Student: The target is a DUF1499 domain-containing protein from Methylococcaceae.

Target sequence: MTYKPNISAAFICIFFLSFNPSQASEYTSGLIEGKLRKCPDSPNCVSSEALMIAPIKLPDTEPELAWSLLQQVINEQGGEIQEKSADYLLATFTSAIFGFSDDVEARIDLKSKVIHLRSASRVGYYDFGTNRRRLQEIIKIMQLKLYQYREENTHK

Starting minibinder: MTSDEILEAVIARADRKLKENGGDVHDVMHEELEGNPLGRFGFKLSEEQQKKLWRAVKRLAKKYQ

Modelled complex:
């Protein structure tokens, strides 16, 4: 009787390490190791990953509501959504100043219960605070909409 | 005027406007650059001029904040 069943356990562990990872959503996003790209050392990039601005907190119920609201807010603020998935979003804003394009990227993190945001110019160095103001406005509108949703659902 | 001389004039006017009226340094600097007569002709800053402008903005923010 006797076999060495220990070989089967080792194969199972090796198989888990080498099997097809479910990273398809990361292939379609600009995430690096699950996070938004770091900002370069220039004032035309702002990111909540580095706590340059606070991330958006998800509501306790229906956290996916915040993700769909963010897409609406970005469109209302003049952003054109170029890519989106379940966990990543890229939108472009065309600046009137010097004709530059700015990118807003977002990721939703259901484990940490936040939305992280990044706004950056594709070229140039100094943006007169444009990228920071854009994120501040998006976050302000998001906080207001999420508060109003909570109030409407609490008073029913 | 050279583009460097224009930039120095923009910075000097922003300094005076912030001293006299306050305001957001980014907005005041942007307004002075756009309001410059030579800027009306599509004036573009080099990256070094943009860095100089950013250093001026940081200095003015520290001075008036």
């Amino acid at each position: 009787m006797t076999y060495k069943p220990n070989i089967s356990a080792a194969f199972i562990c090796i198989f888990f390490l080498s099997f097809n990872p479910s990273q398809a959503s990361e292939y379609t996003s600009g995430l690096i190791e699950g996070k938004l790209r770091k900002c370069p050392d220039s004032p035309n990039c702002v990111s909540s990953e580095a706590l340059m601005i606070a991330p958006i907190k998800l509501p306790d119920t229906e956290p996916e509501l915040a993700w769909s609201l963010l897409q609406q807010v970005i469109n209302e603020q003049g952003g054109e959504i170029q890519e989106k998935s379940a966990d990543y979003l890229l939108a472009t804003f065309t600046s009137a100043i010097f004709g530059f394009s700015d990118d807003v990227e977002a990721r939703i993190d259901l484990k940490s219960k936040v939305i992280h945001l990044r706004s950056a110019s594709r070229v140039g160095y100094y943006d007169f605070g444009t990228n920071r103001r854009r994120l501040q406005e998006i976050i302000k509108i998001m906080q207001l909409k999420l508060y109003q949703y909570r109030e409407e659902n609490t008073h029913k | 005027m050279t583009s460097d001389e224009i930039l120095e004039a923009v910075i000097a006017r922003a300094d005076r406007k912030l001293k006299e009226n306050g305001g957001d340094v980014h907005d005041v600097m942007h307004e002075e650059l756009e309001g410059n007569p030579l800027g009306r002709f599509g004036f573009k800053l080099s990256e070094e001029q943009q860095k100089k402008l950013w250093r001026a903005v940081k200095r003015l923010a520290k001075k008036y904040q």

Tutor: All structures and outcomes here are computed predictions, unchecked by experiment.

Student: Is binding gained or reduced with H26F/L53F/V57Q in the binder?

Tutor: Greatly reduced, the prediction says. In the starting binder, H26 on helix 2 hydrogen-bonds to target Y126, while L53 and V57 on helix 4 rest against that tyrosine. The mutant has no reliable placement. Phenylalanine cannot make the hydrogen bond, which may contribute. The starting design remains our reference.

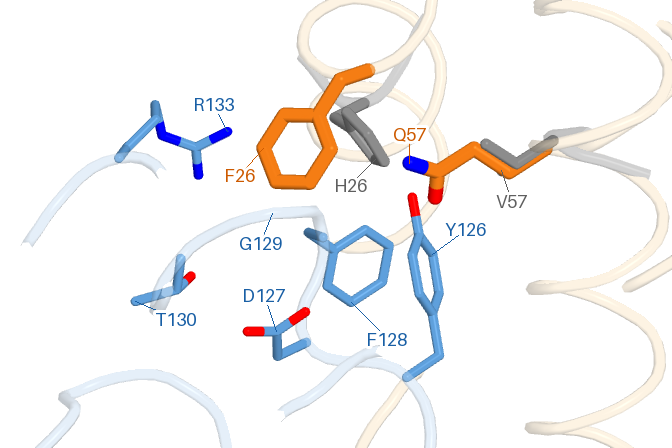
H26F/V57Q overlaid on the reference pose near target Y126 and F128, with old side chains gray, new ones orange and target residues blue. Each close-up shows one of several predicted models, with close polar atoms joined by dashes; the text goes by what most predictions agree on, which may be fewer bonds.

Student: How does D24L/H26D/M29P compare with the reference?

Tutor: It probably underperforms badly, with no dependable pose. Binder D24 and M29 only graze target R133 and F128, respectively, while H26 lies against target Y126, F128 and G129. Proline inside helix 2 could distort the backbone, but the three effects can't be separated.

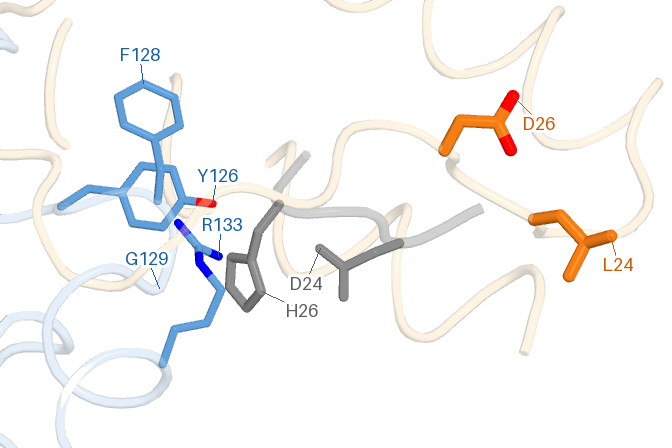
H26D/D24L overlaid on the reference pose beside target Y126, F128 and R133.

Student: How would binding shift if the binder took on L33T/E34K/Q50L?

Tutor: It is predicted to weaken sharply, and the new contacts are uncertain. Binder L33 leans on target F128, E34 brushes target I97, and Q50 hydrogen-bonds to the target backbone at Y125 and Y126. Leucine's side chain cannot replace those bonds, and threonine offers F128 less nonpolar surface.

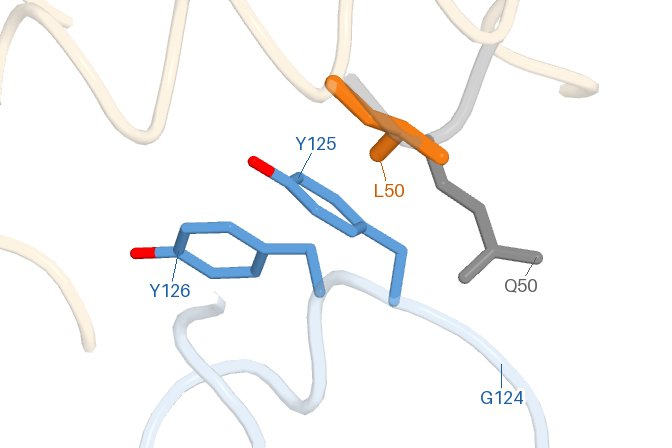
Q50L with target G124, Y125 and Y126.

Student: What's your best estimate: does A9L/H26D/D27E strengthen, weaken or preserve binding?

Tutor: Weakens it greatly, by this prediction, with no clear docking. Binder A9 on helix 1 makes no steady contact, but H26 bonds to target Y126 and D27 forms a salt bridge with target R133. Glutamate keeps the charge, though its extra length might misplace it.

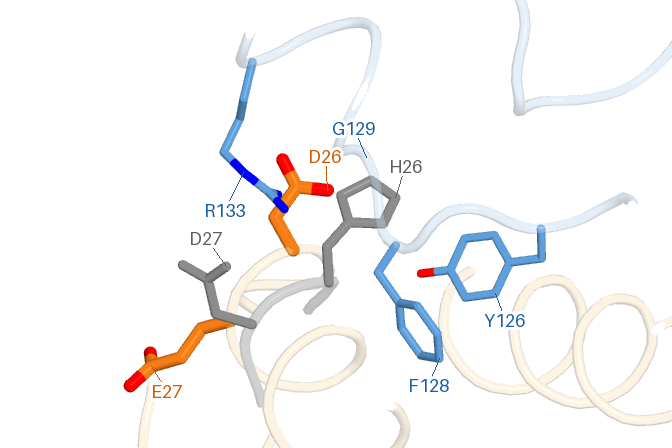
H26D/D27E superimposed on the reference near target Y126, F128 and R133.

Student: Does V25P/H26D/F43K improve recognition of the target?

Tutor: Yes, predicted recognition improves, and this mutant becomes the reference. Binder D26 no longer nestles against target Y126, but keeps the hydrogen bond to it and the contacts with F128 and G129. It also gains a salt bridge to target R132, as does the binder's unchanged D24. Acids plausibly suit this arginine-bearing patch.

Binder position 25 has no steady contact before or after, and F43K gives up a faint loop contact with target F98. Proline may suit the start of helix 2. Since H26D also appears in two much poorer mutants, its company evidently matters, and no substitution earns sole credit.

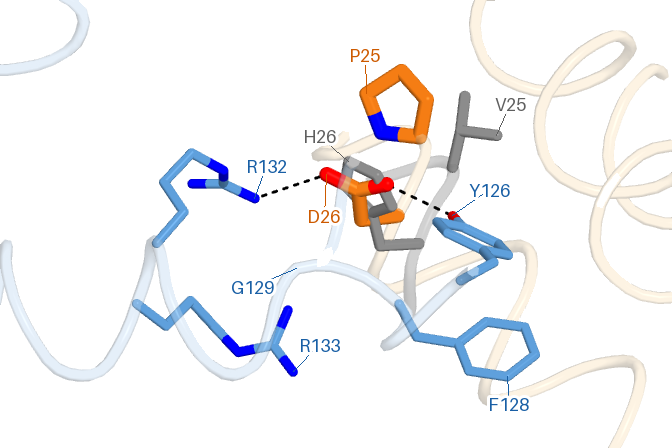
H26D/V25P with target Y126, F128, G129, R132 and R133.

Student: Is binding gained or reduced with D27E/H30E/K44P?

Tutor: Much reduced, as modelled, and no trustworthy pose emerges. Binder D27 pairs with target R133, H30 sits against target F128, and loop residue K44 has no steady partner. Replacing the histidine ring with a charged carboxylate may suit the nonpolar F128 poorly.

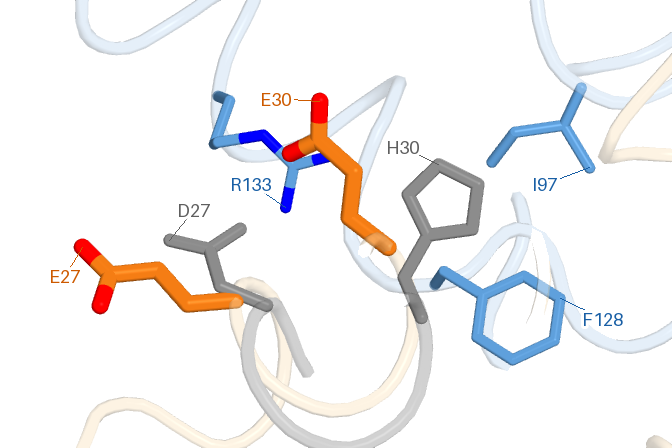
H30E/D27E overlaid on the reference pose near target I97, F128 and R133.

Student: Evaluate D24S/L33R/K51L against the reference.

Tutor: It probably falls far short, and its position on the target is unresolved. Serine lacks the charge that binder D24 offers target R132, while arginine puts a charge where binder L33 meets target F128. Either could hurt, as could changing K51, which lies along target Y125.

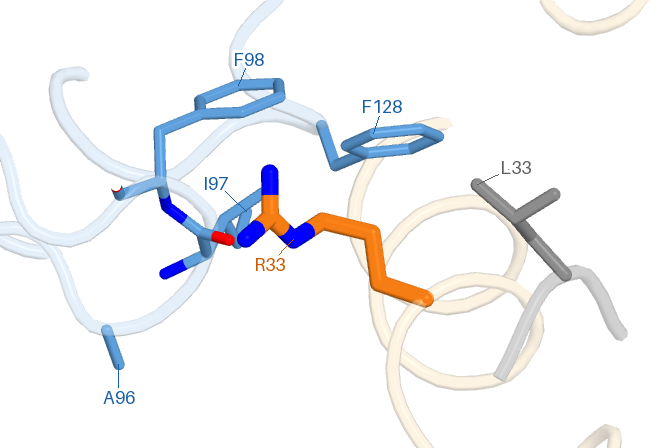
L33R superimposed on the reference beside target I97, F98 and F128.

Student: How would binding shift with D24G/M29L/Q50S?

Tutor: It is expected to weaken greatly, without a convincing pose. Glycine removes an acid facing target R132, and leucine reshapes binder M29, which in this reference rests on target F128. Serine can hydrogen-bond, but may be too short to reach the target backbone as Q50 does.

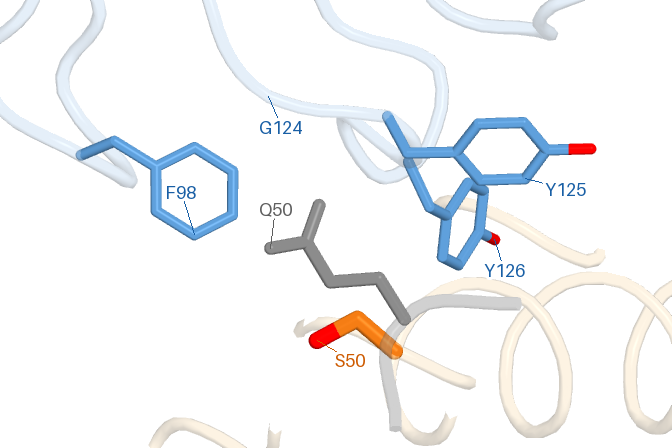
Q50S overlaid on the reference pose near target F98, Y125 and Y126.

Student: Would you estimate that D27N/K44D/L45V strengthens, weakens or preserves binding?

Tutor: Weakens it severely, by this prediction. The binder's neutral N27 loses the salt bridge to target R133, V45 loses leucine's light touch on target F128, and position 44 still has no steady partner. The pose shifts, also parting binder D24 from target R132 and binder L53 from F128. The charge at 27 may help hold the binder in register.

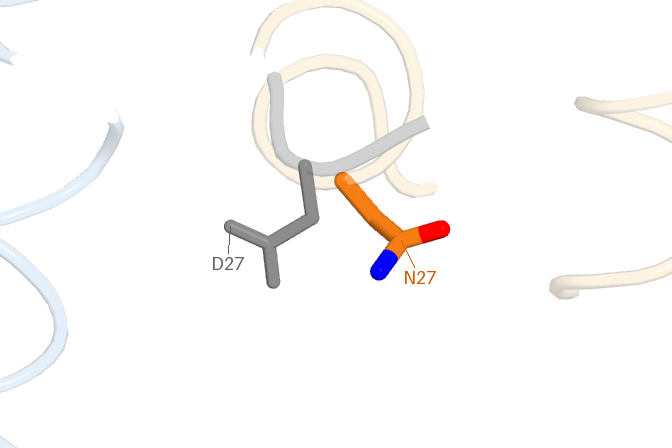
D27N with the old binder laid onto the new pose, and no target residue close enough to draw.

Student: Does M29E/K44R/L53N confer improved recognition?

Tutor: No, predicted recognition worsens greatly, with no reliable arrangement. Binder M29 and L53 both contact target F128, and L53 also meets target Y126. Polar replacements probably take away nonpolar cover from those rings. Binder K44 has no steady contact to lose.

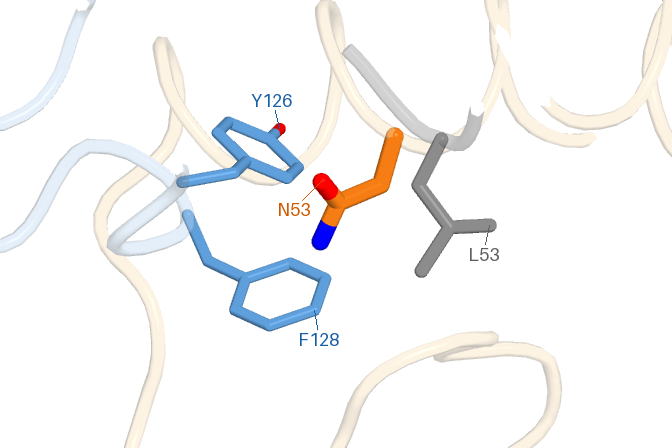
L53N superimposed on the reference beside target Y126 and F128.

Student: Is binding gained or reduced with D26F/Q50Y/W54M?

Tutor: Heavily reduced in the prediction, which cannot place the mutant with confidence. Phenylalanine cannot reproduce binder D26's polar links to target Y126 and R132, and tyrosine may not fit where Q50 meets the target backbone. Methionine lacks the broad ring that binder W54 sets against target P43, Y125 and Y126.

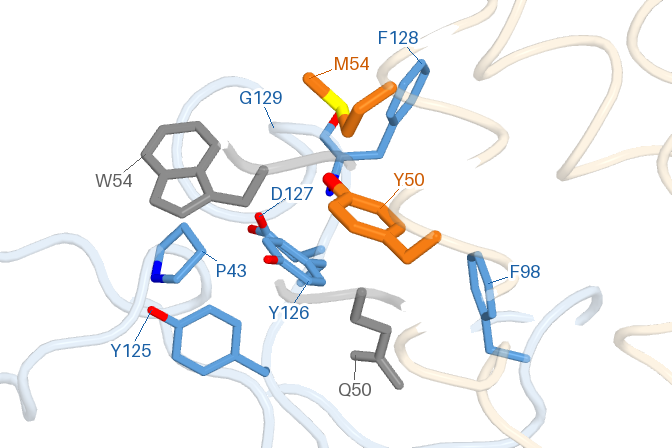
Q50Y/W54M with target P43, F98, Y125 and Y126.

Student: How does D26L/M29F/K44Q measure up to the reference?

Tutor: It probably does far worse, and its contacts are uncertain. Leucine can form neither binder D26's salt bridge to target R132 nor its hydrogen bond to target Y126. Phenylalanine stays nonpolar but may crowd target F128 where the flexible M29 fits.

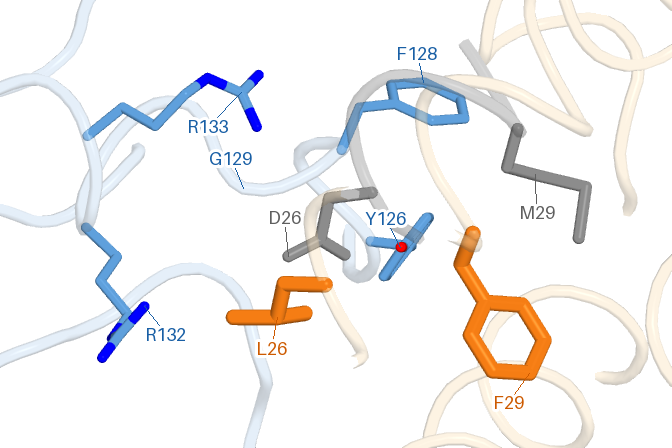
D26L/M29F with target Y126, F128 and R132.

Student: How would binding shift if the binder took on D26H/Q50I/W54L?

Tutor: Predicted binding would drop steeply, with no settled pose. Histidine at binder position 26 gives up the charge facing target R132, yet the starting design docks with it. That casts suspicion on also losing Q50's bonds to the target backbone and W54's wide contact with target Y125 and Y126.

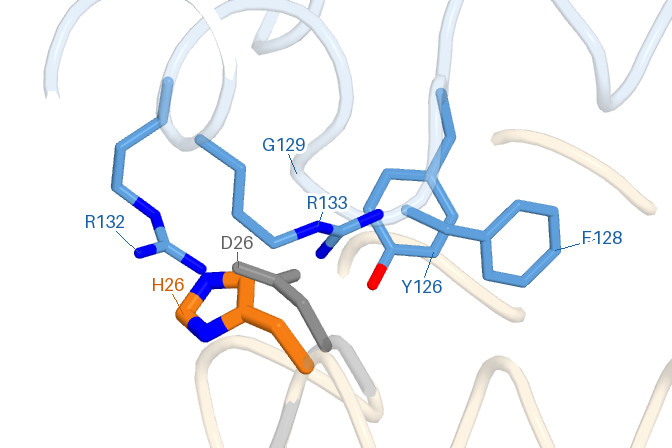
D26H overlaid on the reference pose near target Y126, F128 and R132.

Student: What's your estimate for K44L/L45F/K51Y: stronger, weaker or preserved binding?

Tutor: Far weaker, as computed. The substituted positions behave much as before: 44 has no steady partner, 45 grazes target F128, and 51 contacts target Y125. Elsewhere, binder D26 loses its packing with target F128 and G129, while binder H30 gains a hydrogen bond to target R133 and binder R40 reaches target F100. These mixed changes don't explain so large a drop.

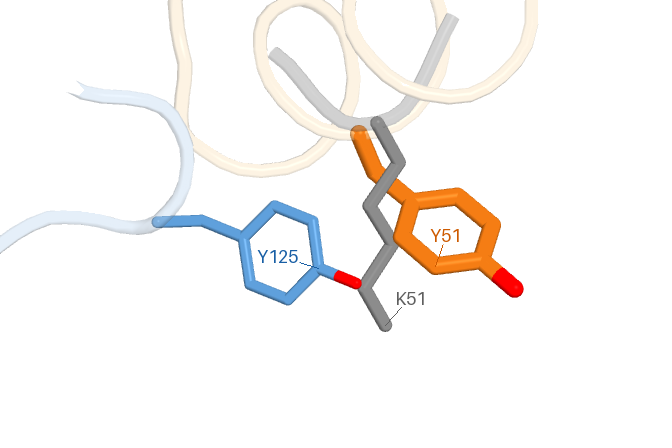
K51Y with target Y125.

Student: Does D24E/D26Q/H30Q improve recognition?

Tutor: No, modelled recognition is much worse. Binder Q26 still hydrogen-bonds to target Y126 and adds a bond to the backbone of G129. Binder Q30 keeps the contact with target F128 and bonds to R133. However, neither E24 nor Q26 retains a salt bridge to target R132, suggesting that extra hydrogen bonds don't compensate for those charge pairs.

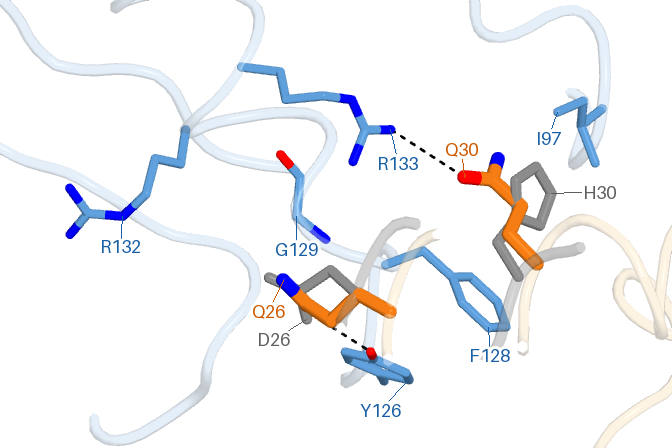
D26Q/H30Q with target Y126, F128, G129, R132 and R133.

Student: Is binding gained or reduced with D26W/H30V/Q50M?

Tutor: Predicted binding is sharply reduced, and no credible pose appears. Tryptophan puts uncharged bulk where binder D26 pairs with target R132, valine removes a ring beside target F128, and methionine lacks the amide that bonds to the target backbone. Any of these might contribute.

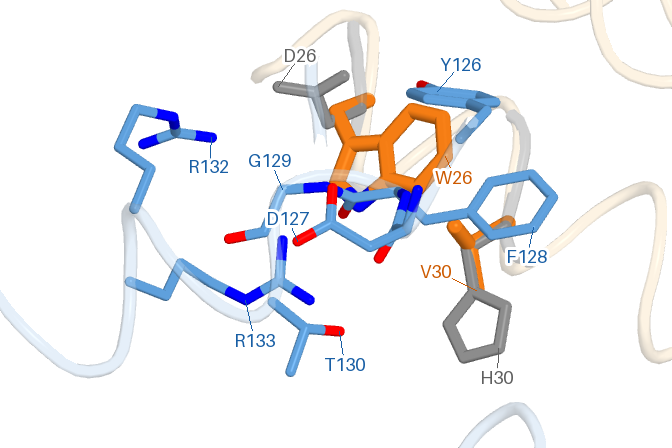
D26W/H30V superimposed on the reference near target Y126, F128 and R132.

Student: Evaluate how D27Q/K51M/L53F affects the binder.

Tutor: It probably underperforms the reference by a wide margin, with its docking unclear. Glutamine neutralizes the binder's partner for target R133, and methionine replaces the lysine along target Y125. Phenylalanine may be too bulky for L53's place against target Y126 and F128, although neither mutant containing L53F isolates it.

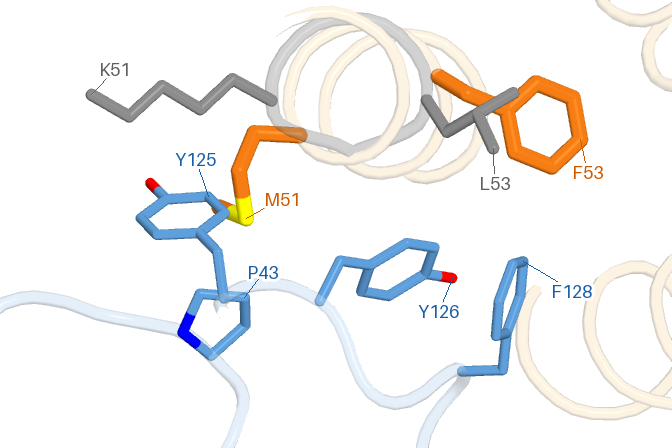
K51M/L53F overlaid on the reference pose near target P43, Y125, Y126 and F128.

Student: How would binding shift with K44P/E47I/V57R?

Tutor: It is predicted to strengthen, making this mutant the new reference. On binder helix 4, E47 only skims target Y125, whereas I47 settles against target G124. Glycine leaves its backbone accessible, which may suit a nonpolar neighbour. Binder R57 keeps valine's contact with target Y126, plausibly because arginine can also lie along a ring. P44, like the lysine before it, makes no steady contact but might stiffen the binder's loop. The gain belongs to the three together.

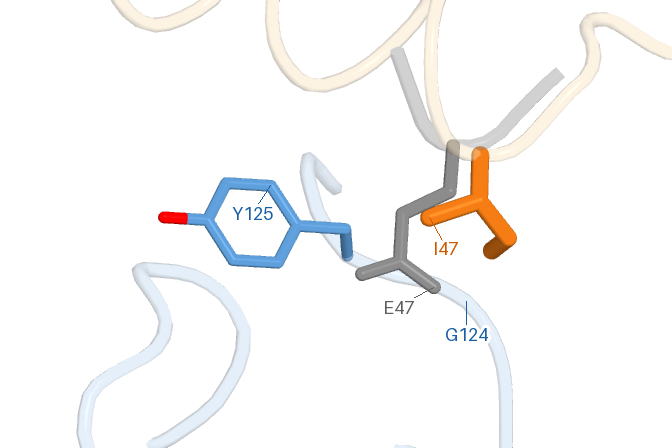
E47I with target G124 and Y125.

Student: By your best estimate, does D27K/L33A/K51L strengthen, weaken or preserve binding?

Tutor: Weakens it greatly, by this prediction, leaving no dependable pose. Lysine at binder position 27 would face target R133 with a like charge, and alanine probably cannot reach target F128 as L33 does. The effect of changing K51 beside target Y125 can't be separated from these.

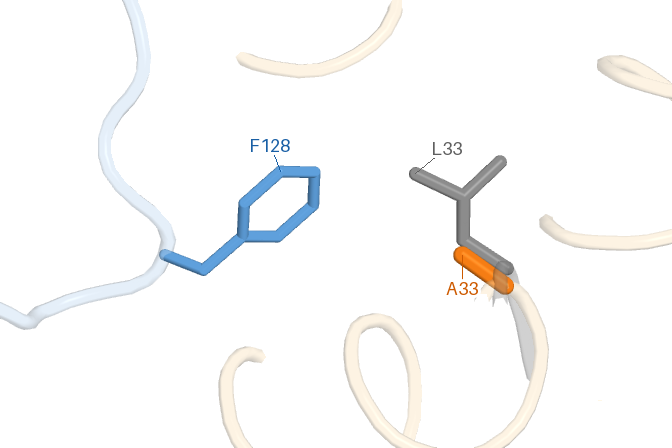
L33A superimposed on the reference beside target F128.

Student: Which design comes out best overall?

Tutor: The one carrying V25P/H26D/F43K and K44P/E47I/V57R. It is predicted to be far better than the start, with a confidently modelled interface.

Final sequence: MTSDEILEAVIARADRKLKENGGDPDDVMHEELEGNPLGRFGKPLSIEQQKKLWRARKRLAKKYQ

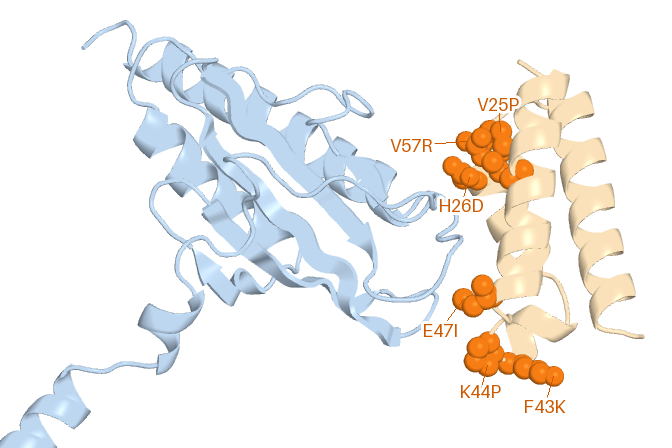
The final complex, with the target pale blue, the binder pale orange and side chains that differ from the start as orange spheres.

Student: So what does this target want from a binder?

Tutor: The predictions favor short acidic side chains facing its arginines: binder D24 and D26 for target R132, and binder D27 for target R133. D26 also hydrogen-bonds to target Y126.

They also favor close cover for the target's aromatic loop. Binder M29, H30, L33 and L53 surround target F128 with nonpolar chains and a ring. On helix 4, the large W54 spans target P43, Y125 and Y126, while Q50's amide bonds to the backbone of both tyrosines. Around these, the binder's nonpolar I47 meets target G124, and its long K51 and R57 flank target Y125 and Y126, respectively.

The predictions argue against neutralizing, reversing or lengthening those acids, putting charges around target F128, or replacing binder Q50 or W54. Mutants adding aromatic bulk at the interface also fare poorly. Because every mutant changes three positions, each of these preferences is an inference from combinations.